A loop tryptophan, flanked by helices bearing leucines and glutamates, marked the site on the Streptomyces RacP protein against which a nanobody was modelled. All structures and binding outcomes described here came from computational prediction, and none was measured.

Target sequence: MARKRSPAAERHAELIQIALLEAAPSGLPFKRLMGACELSQYQTRSGLTALRDLAAQKGWPPLLWTRERGYHFCASEIELEEWERAWVSEKLTQFKRMITGTLAPHLALFPRSRWANYLNTQIEAVKATLEMAASQSG

Starting nanobody: ELQLVESGGGLVQAGGSLTVSCAASGFKLRSYPMGWSRQAPGKERELVAYILADYFIKYEDTVKGRFTISRDNAKNTLYLQMNSLKPEDTAMYYCARVRLFLDDFDYWGQGTQVTVSG

Structure prediction before any mutation:
Amino acid sequence: MARKRSPAAERHAELIQIALLEAAPSGLPFKRLMGACELSQYQTRSGLTALRDLAAQKGWPPLLWTRERGYHFCASEIELEEWERAWVSEKLTQFKRMITGTLAPHLALFPRSRWANYLNTQIEAVKATLEMAASQSG
Amino acid sequence: ELQLVESGGGLVQAGGSLTVSCAASGFKLRSYPMGWSRQAPGKERELVAYILADYFIKYEDTVKGRFTISRDNAKNTLYLQMNSLKPEDTAMYYCARVRLFLDDFDYWGQGTQVTVSG
Repeated sequence: MARKRSPAAERHAELIQIALLEAAPSGLPFKRLMGACELSQYQTRSGLTALRDLAAQKGWPPLLWTRERGYHFCASEIELEEWERAWVSEKLTQFKRMITGTLAPHLALFPRSRWANYLNTQIEAVKATLEMAASQSG
Repeated sequence: ELQLVESGGGLVQAGGSLTVSCAASGFKLRSYPMGWSRQAPGKERELVAYILADYFIKYEDTVKGRFTISRDNAKNTLYLQMNSLKPEDTAMYYCARVRLFLDDFDYWGQGTQVTVSG
């Protein structure tokens, strides 16, 4: 359920769209996008959020960010797959870190914690599902 | 200020080919999603083809494989190449700028008539 966008955010999204489509298929790092659109950091972030949502509603290629290219509309299914696989890998790392760094110590200190035991079961299930996804070959 | 001028329509026999053009002024075509719509007598206007960047193009099912949308950014001109034309392709053809936050299109020209005779 998307929140109603302000008219300003929609205008900023259109400015960002113009800059990104002009640069296509190349992308723009955040700082260059701010400069090209003459927007503040807040306006640029708000506009990017609005653009991502509006583009998805229109069925456009997803708006992505990568370290190498910055913001851009996806150019191919191959790029989408690579981005999604990287996303899964990053989430697995985050889950492992959360389990070893927070949840496991929580259970060591408070073994009868109903919340920690519940969360551990849920997080391990999600991690296992993502591990299966990450093991899929293309 | 913002203008879209369609041209290149005409009378063509079924099975023939025709290319229509749309010259844009007041904005850069490359910075906006662009499309072609058509309207037959007594019918609603319908989207025929749509280009968001050179790598994202959509066609209405009945023209897929027969029509090709393209653009020349240096000339700021949009094209629709129509092959294997059928009588049901007879319509006024309009180019339009697609609006991001509306379901509407900007139609600023008078269109160009394409008539396909059997």

Numbering runs sequentially along each chain and follows no antibody scheme. In the starting model, the binder's P33, Y50, L52, F56 and L100 surrounded that tryptophan, target W60. Each mutant was made from the incumbent, the best design up to that point, and compared with it.

## Mutant 1: position 53

The first substitution was A to L at position 53, in CDR2, where alanine had made no consistent contact with the target. Predicted affinity rose, and the mutant became the incumbent. The leucine lay against target L21 and F73, probably covering a hydrophobic patch beyond the reach of a methyl group. Nearby, binder Y55 gained a hydrogen bond to the backbone of target C74, while binder L52 lost contact with target P61.

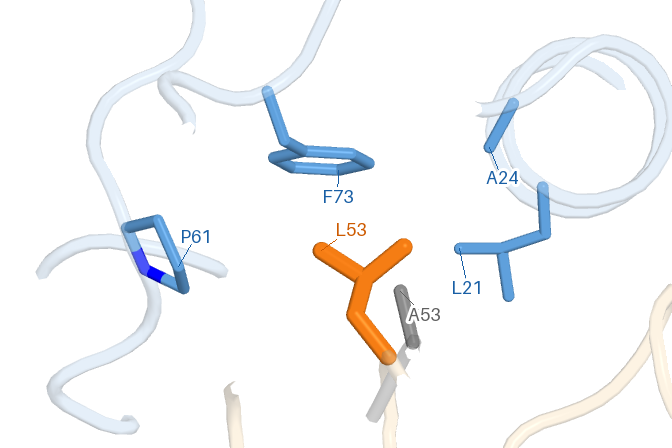
A to L at position 53 near target L21 and F73, with the old side chain in gray, the new one in orange and target residues in blue. The close-ups each come from a single predicted structure, whose polar contacts are dashed; the text goes by what most predictions agree on, which may be fewer bonds.

## Mutant 2: positions 52 and 53

L to I at position 52 was combined with L to Y at position 53. Both leucines had touched target L21, the first also meeting W60 and the second F73. Predicted affinity fell sharply, and the incumbent stood. No reliable pose emerged, so it could only be inferred that a branch near the backbone, a large polar ring, or both fitted this patch poorly.

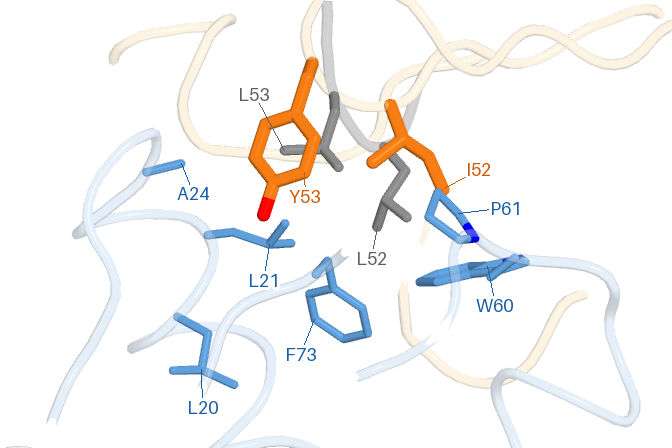
L to I at position 52 and L to Y at position 53, with target L21, W60 and F73.

## Mutant 3: position 100

In CDR3, L to G at position 100 removed a side chain that had nestled among target A13, E14, L51, L54 and W60, with its backbone hydrogen-bonded to target K58. The mutant was dropped after predicted affinity fell. Glycine only grazed target Q17 and W60, and binder P33 lost its packing on Q17. The likely cost was an emptied hydrophobic pocket between the helices, perhaps compounded by a more flexible loop.

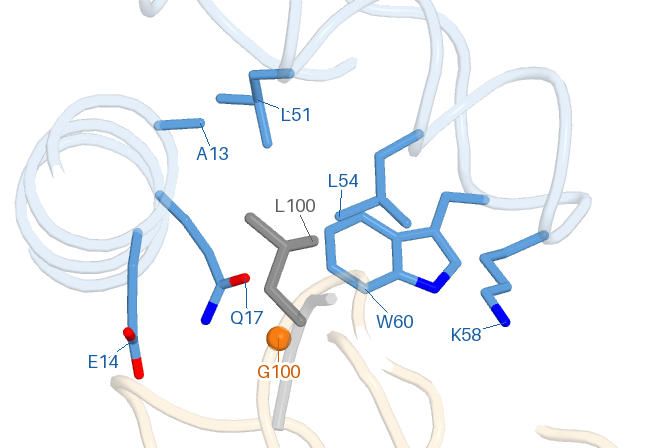
L to G at position 100, with target A13, L51, L54 and W60.

## Mutant 4: positions 31 and 32

CDR1 received S to M at position 31 and Y to W at position 32. The serine had brushed target I18, L21 and E22, and the tyrosine had rested on I18. Predicted affinity fell, so neither substitution was kept. The mutant could not be placed with confidence. Both new residues were larger and may have crowded the target helix.

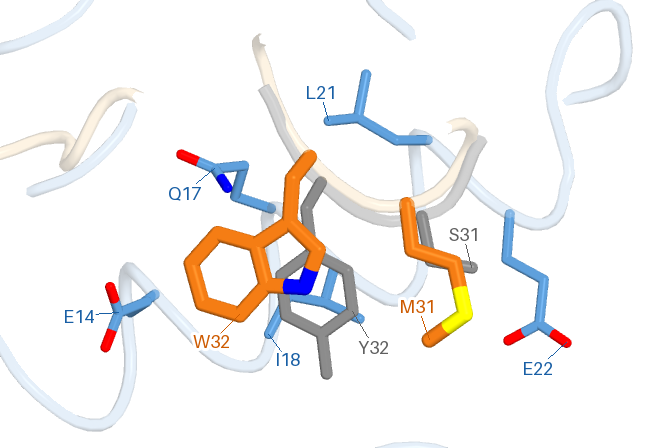
S to M at position 31 and Y to W at position 32, with target I18, L21 and E22.

## Mutant 5: positions 32 and 56

This mutant carried Y to K at position 32 and F to I at position 56, replacing one ring that had met target I18 and another that had covered target W60 and P61. A large fall in predicted affinity left the incumbent in place. There was no dependable pose to inspect. Lost aromatic packing was a plausible cause, but it could not be assigned to either position.

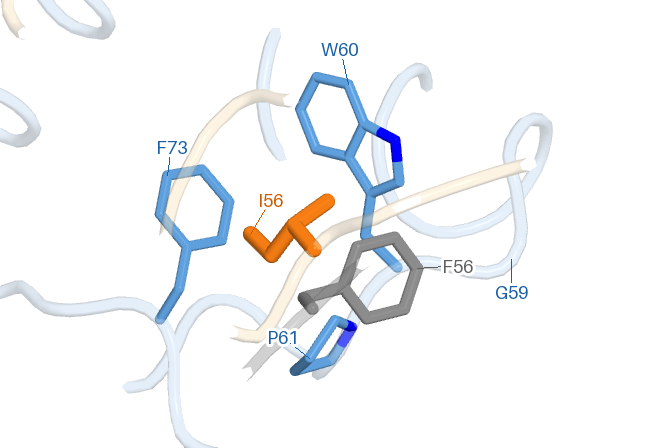
F to I at position 56, with target W60 and P61.

## Mutant 6: positions 33 and 55

P to E at position 33, in CDR1, accompanied Y to F at position 55, in CDR2. The proline had contacted target Q17, L21 and W60. The tyrosine had lain on target C74 and A75 and hydrogen-bonded to the C74 backbone. Predicted affinity was essentially unchanged, and the incumbent was retained.

The phenylalanine, lacking a hydroxyl, kept only the A75 contact. The glutamate packed and hydrogen-bonded with target W60, while binder Y50 ceased to do either. Binder S31 gained a backbone hydrogen bond to target Q17 and packing on I18, so gains and losses may have cancelled.

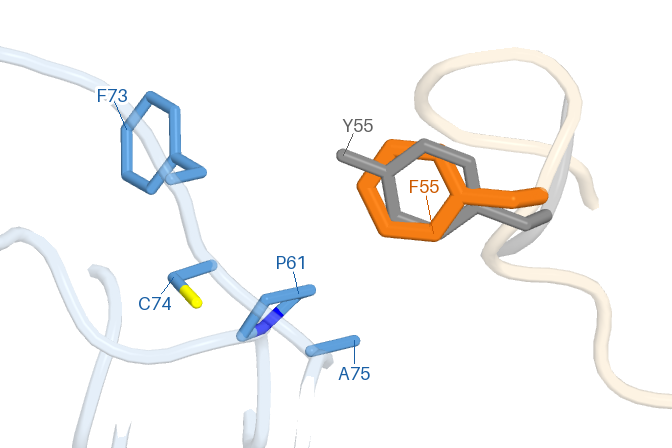
Y to F at position 55, with target F73, C74 and A75.

## Mutant 7: positions 55 and 100

Y to T at position 55 was paired with L to G at position 100. The tyrosine had engaged target C74 and A75, and the leucine had filled the pocket beside target W60. Predicted affinity fell, and the pair was discarded. No pose was trustworthy. Because the glycine had been unfavorable alone, the threonine's share remained unclear.

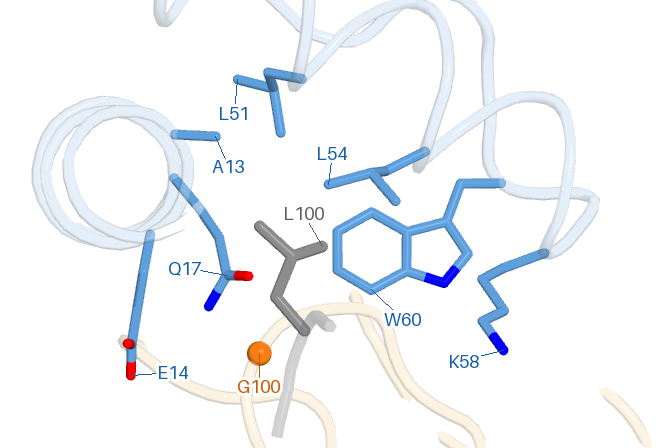
L to G at position 100, with target L51, L54, K58 and W60.

## Mutant 8: positions 56 and 101

The substitutions were F to V at position 56 and F to Y at position 101. The CDR2 ring had touched target W60 and P61, and the CDR3 ring target E10 and E14. With predicted affinity falling, the incumbent stayed. Valine reached only P61, the new tyrosine lay on target E10 and L54, and binder Y55 lost its packing on target C74. Uncovering part of W60 may have contributed, although the added hydroxyl could also have mattered.

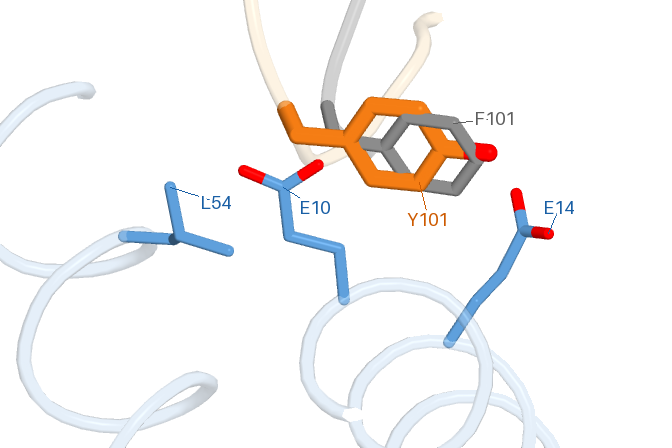
F to Y at position 101, with target E10, E14 and L54.

## Mutant 9: positions 31 and 102

S to G at position 31 came with L to S at position 102, in CDR3. The old residues had made only glancing contacts, the serine with target I18, L21 and E22 and the leucine with target K58. Predicted affinity rose, and both substitutions passed into the new incumbent.

The backbones of binder G31 and S102 hydrogen-bonded to target Q17 and K58, respectively. Smaller side chains may have let the main chain settle closer, though neither substitution was tested alone. The gain came even though binder K28 lost its salt bridge to target E22, and binder P33 and Y50 lost their respective packing on target Q17 and W60.

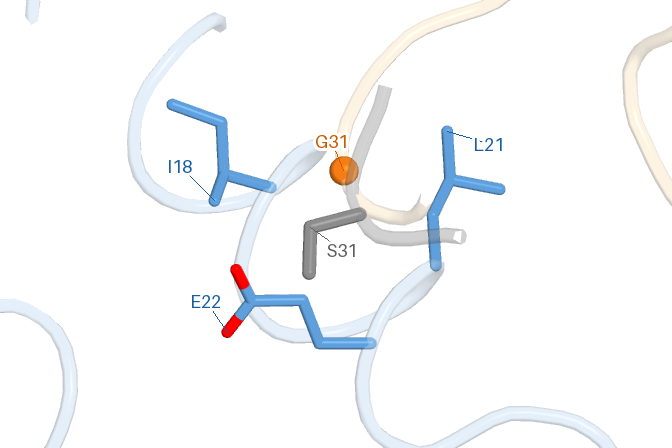
S to G at position 31, with target I18, L21 and E22.

## Mutant 10: position 33

P to I at position 33 replaced a proline that sat against target W60. Predicted affinity fell, and proline was kept. Isoleucine touched target Q17 as well as W60, but CDR3 contacts shifted. Binder R99 and S102 lost their backbone hydrogen bonds to target K58, which instead formed a salt bridge with binder D103, and binder L100 lost target L51. The bulkier residue seemed to gain local contact at the neighboring loop's expense.

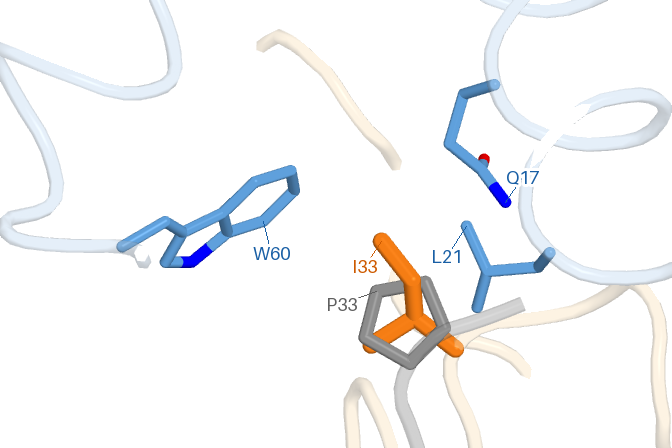
P to I at position 33, with target Q17, L21 and W60.

## Mutant 11: positions 100 and 101

L to I at position 100 and F to Y at position 101 altered adjacent CDR3 residues. The leucine had occupied the pocket beside target W60, and the phenylalanine had met target E10, A13 and L54. The result was a fall in predicted affinity, and neither was adopted. Isoleucine touched target E14, Q17 and L54 but no longer A13, L51 or W60, and tyrosine retained only E10. Shallower filling of the pocket was one possible explanation.

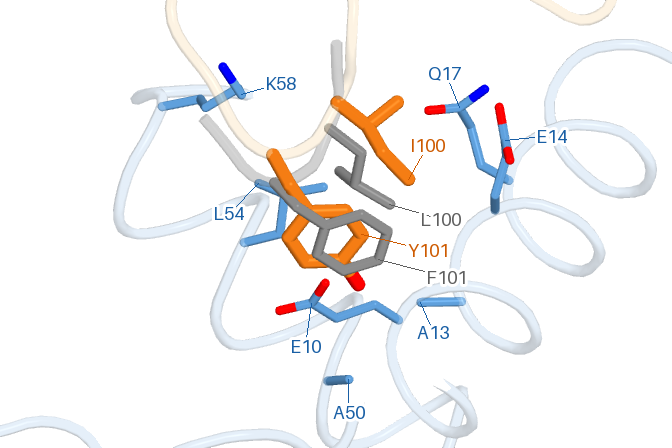
L to I at position 100 and F to Y at position 101, with target E10, E14, Q17 and L54.

## Mutant 12: positions 50 and 55

CDR2 took Y to M at position 50 and Y to L at position 55. The first tyrosine had hydrogen-bonded to target W60. The second had bonded to the backbone of target F73 and C74 while lying on C74 and A75. Predicted affinity fell steeply, leaving the incumbent unchanged. The prediction settled on no convincing pose. Neither replacement had a ring or a hydroxyl, which may have loosened the hold on both target loops.

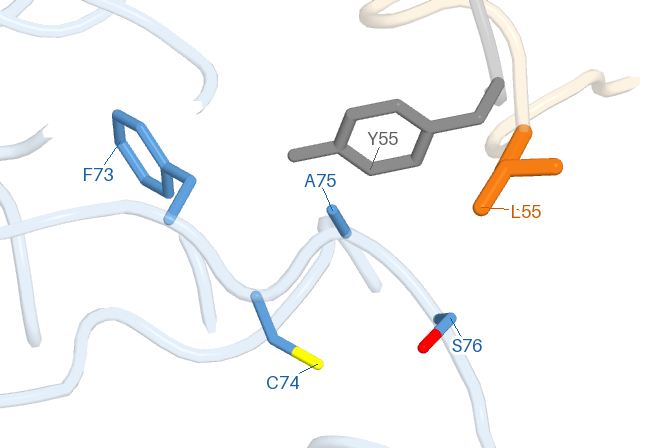
Y to L at position 55, with target F73, C74 and A75.

## Mutant 13: positions 55 and 100

Y to V at position 55 and L to V at position 100 shortened the residues that had engaged target F73 to A75 and the pocket between the helices. The fall in predicted affinity was large, and the mutant was set aside. Binder V55 scarcely reached target A75, and binder V100 kept only target L54 and W60. Binder F101 gained contact with target A50, and binder D103 a salt bridge with target K58, but these apparently could not offset the lost reach.

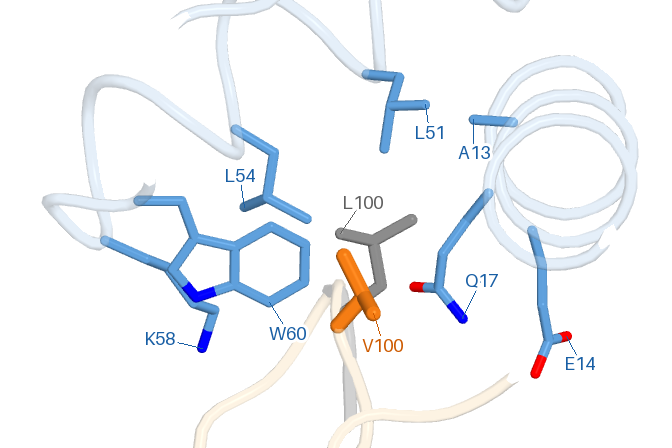
L to V at position 100, with target A13, L51, L54 and W60.

## Mutant 14: positions 32 and 33

Y to F at position 32 was joined by P to D at position 33, where the old residues had rested on target I18 and W60, respectively. Predicted affinity fell far below that of the incumbent, which was kept. No credible pose was obtained. Burying a short carboxylate beside W60 may have been costly, but charge alone was a doubtful explanation because mutant 6 had tolerated glutamate there.

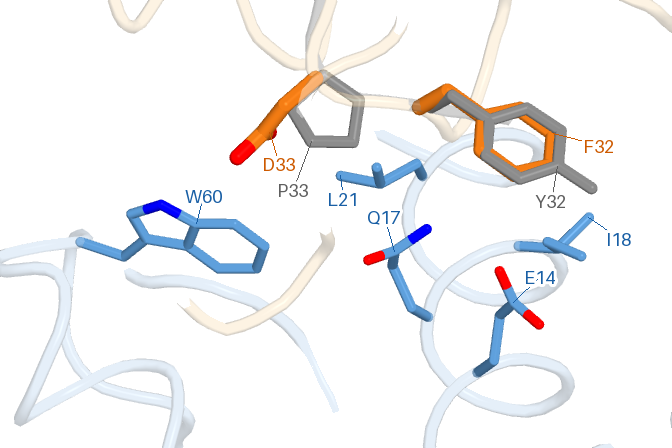
Y to F at position 32 and P to D at position 33, laid onto the earlier design's pose, with target I18 and W60.

## Mutant 15: positions 32 and 56

Y to F at position 32 removed a hydroxyl from the ring on target I18, and F to Y at position 56 added one to the ring on target W60 and P61. Predicted affinity fell, and the incumbent remained. Both rings kept their partners, binder F32 and F101 gained contact with target E14, and binder Y56 hydrogen-bonded to the backbone of target G59. These contacts did not explain the fall.

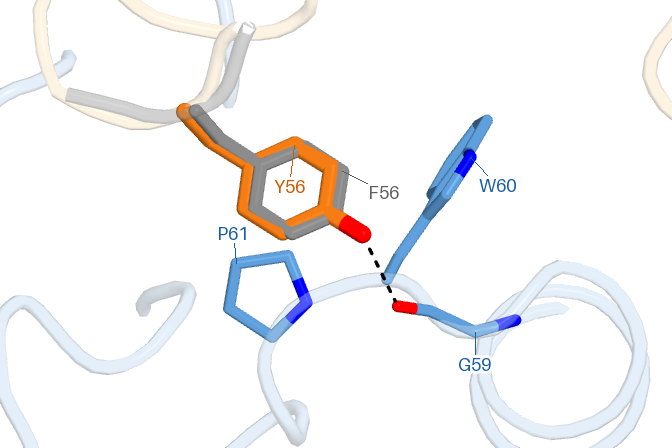
F to Y at position 56, with target G59, W60 and P61.

## Mutant 16: positions 31 and 56

This mutant combined G to A at position 31 with F to H at position 56. The glycine backbone had bonded to target Q17, and the phenylalanine had covered target W60 and P61. Neither substitution was carried forward, as predicted affinity fell. The old contacts persisted, with alanine adding target I18 and E22 and histidine bonding to the target G59 backbone. The contacts gave no clear cause, though burying a more polar ring may have carried a cost.

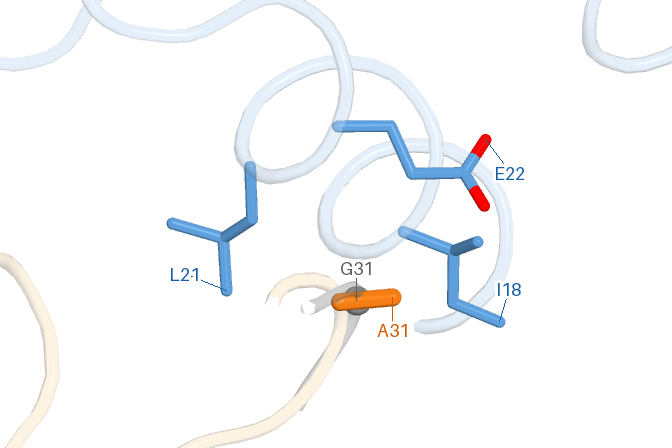
G to A at position 31, with target I18, L21 and E22.

## Mutant 17: positions 30 and 101

R to K at position 30, in CDR1, was made alongside F to V at position 101. The arginine had leaned on target E22 and hydrogen-bonded to the backbone of E22 and A24. The phenylalanine had touched target E10, A13 and L54. A rise in predicted affinity made this mutant the incumbent.

Lysine preserved the arginine's contacts and added packing on target L21, while valine sat on target E10 and E14. The slimmer cation may have suited the end of the helix, or the smaller residue may have eased the fit of CDR3. Their effects were not separated.

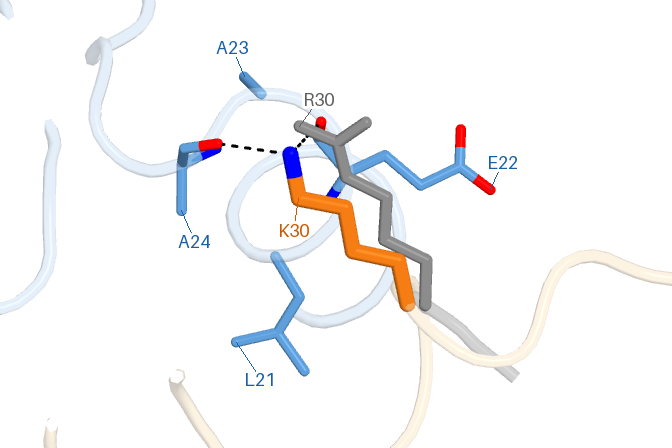
R to K at position 30, with target L21, E22 and A24.

## Mutant 18: positions 57 and 99

I to T at position 57 changed a CDR2 residue with no lasting target contact, and R to D at position 99 changed a CDR3 residue whose backbone had bonded to target K58. Predicted affinity fell, and the incumbent held. The threonine also made no steady contact, whereas the aspartate lay near target E14, suggesting repulsion between like charges. Target K58 lost its bond to binder S102 and instead engaged binder L100 and, through its backbone, the binder's own K58.

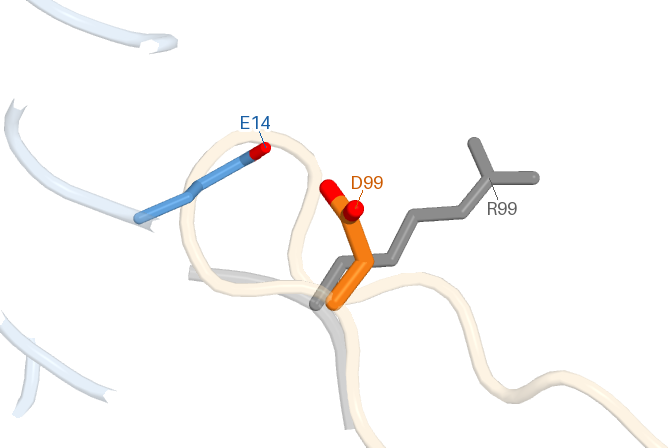
R to D at position 99, with target E14.

## The resulting design

The best design was mutant 17, which had accumulated R to K at position 30, S to G at position 31, A to L at position 53, F to V at position 101 and L to S at position 102. Its predicted affinity was far above that of the start, and its interface was modelled with moderate confidence.

Final nanobody: ELQLVESGGGLVQAGGSLTVSCAASGFKLKGYPMGWSRQAPGKERELVAYILLDYFIKYEDTVKGRFTISRDNAKNTLYLQMNSLKPEDTAMYYCARVRLVSDDFDYWGQGTQVTVSG

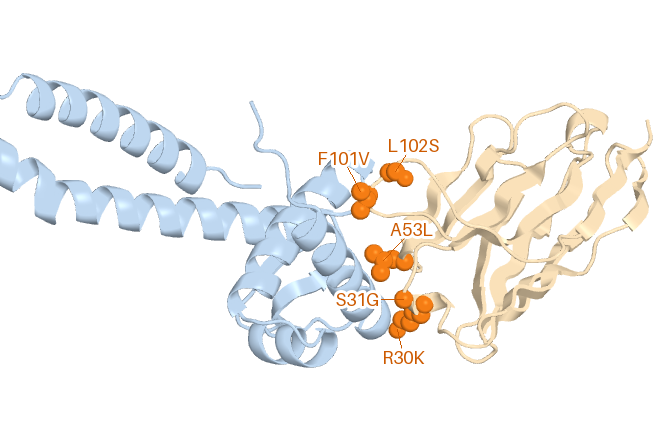
The whole final complex, with the target in pale blue, the binder in pale orange and side chains that differ from the start as orange spheres.

## What the predictions favored

The predictions favored well-fitted hydrophobic side chains around target W60. Single substitutions gave the clearest support, for leucine at binder position 53 over target L21 and F73, leucine at 100 in the pocket between the helices, and proline over isoleucine at 33. Paired substitutions more tentatively supported leucine at 52, phenylalanine at 56, tyrosine at 32 and an aromatic ring at 55.

Around this core, the favored design relied largely on hydrogen bonds involving backbone. Binder K30 and Y55 reached the target's main chain, and small residues at binder positions 31 and 102 were favored together. Binder Y50 supplied a hydrogen bond to target W60, and a compact valine sufficed at 101.

The changes to avoid, mostly judged from pairs, were shortened or beta-branched residues at binder positions 52, 55, 56 and 100, polar rings at 53, 56 and 101, extra bulk at 31, and an acid at 99 facing target E14. Additional contacts alone did not reliably raise predicted affinity.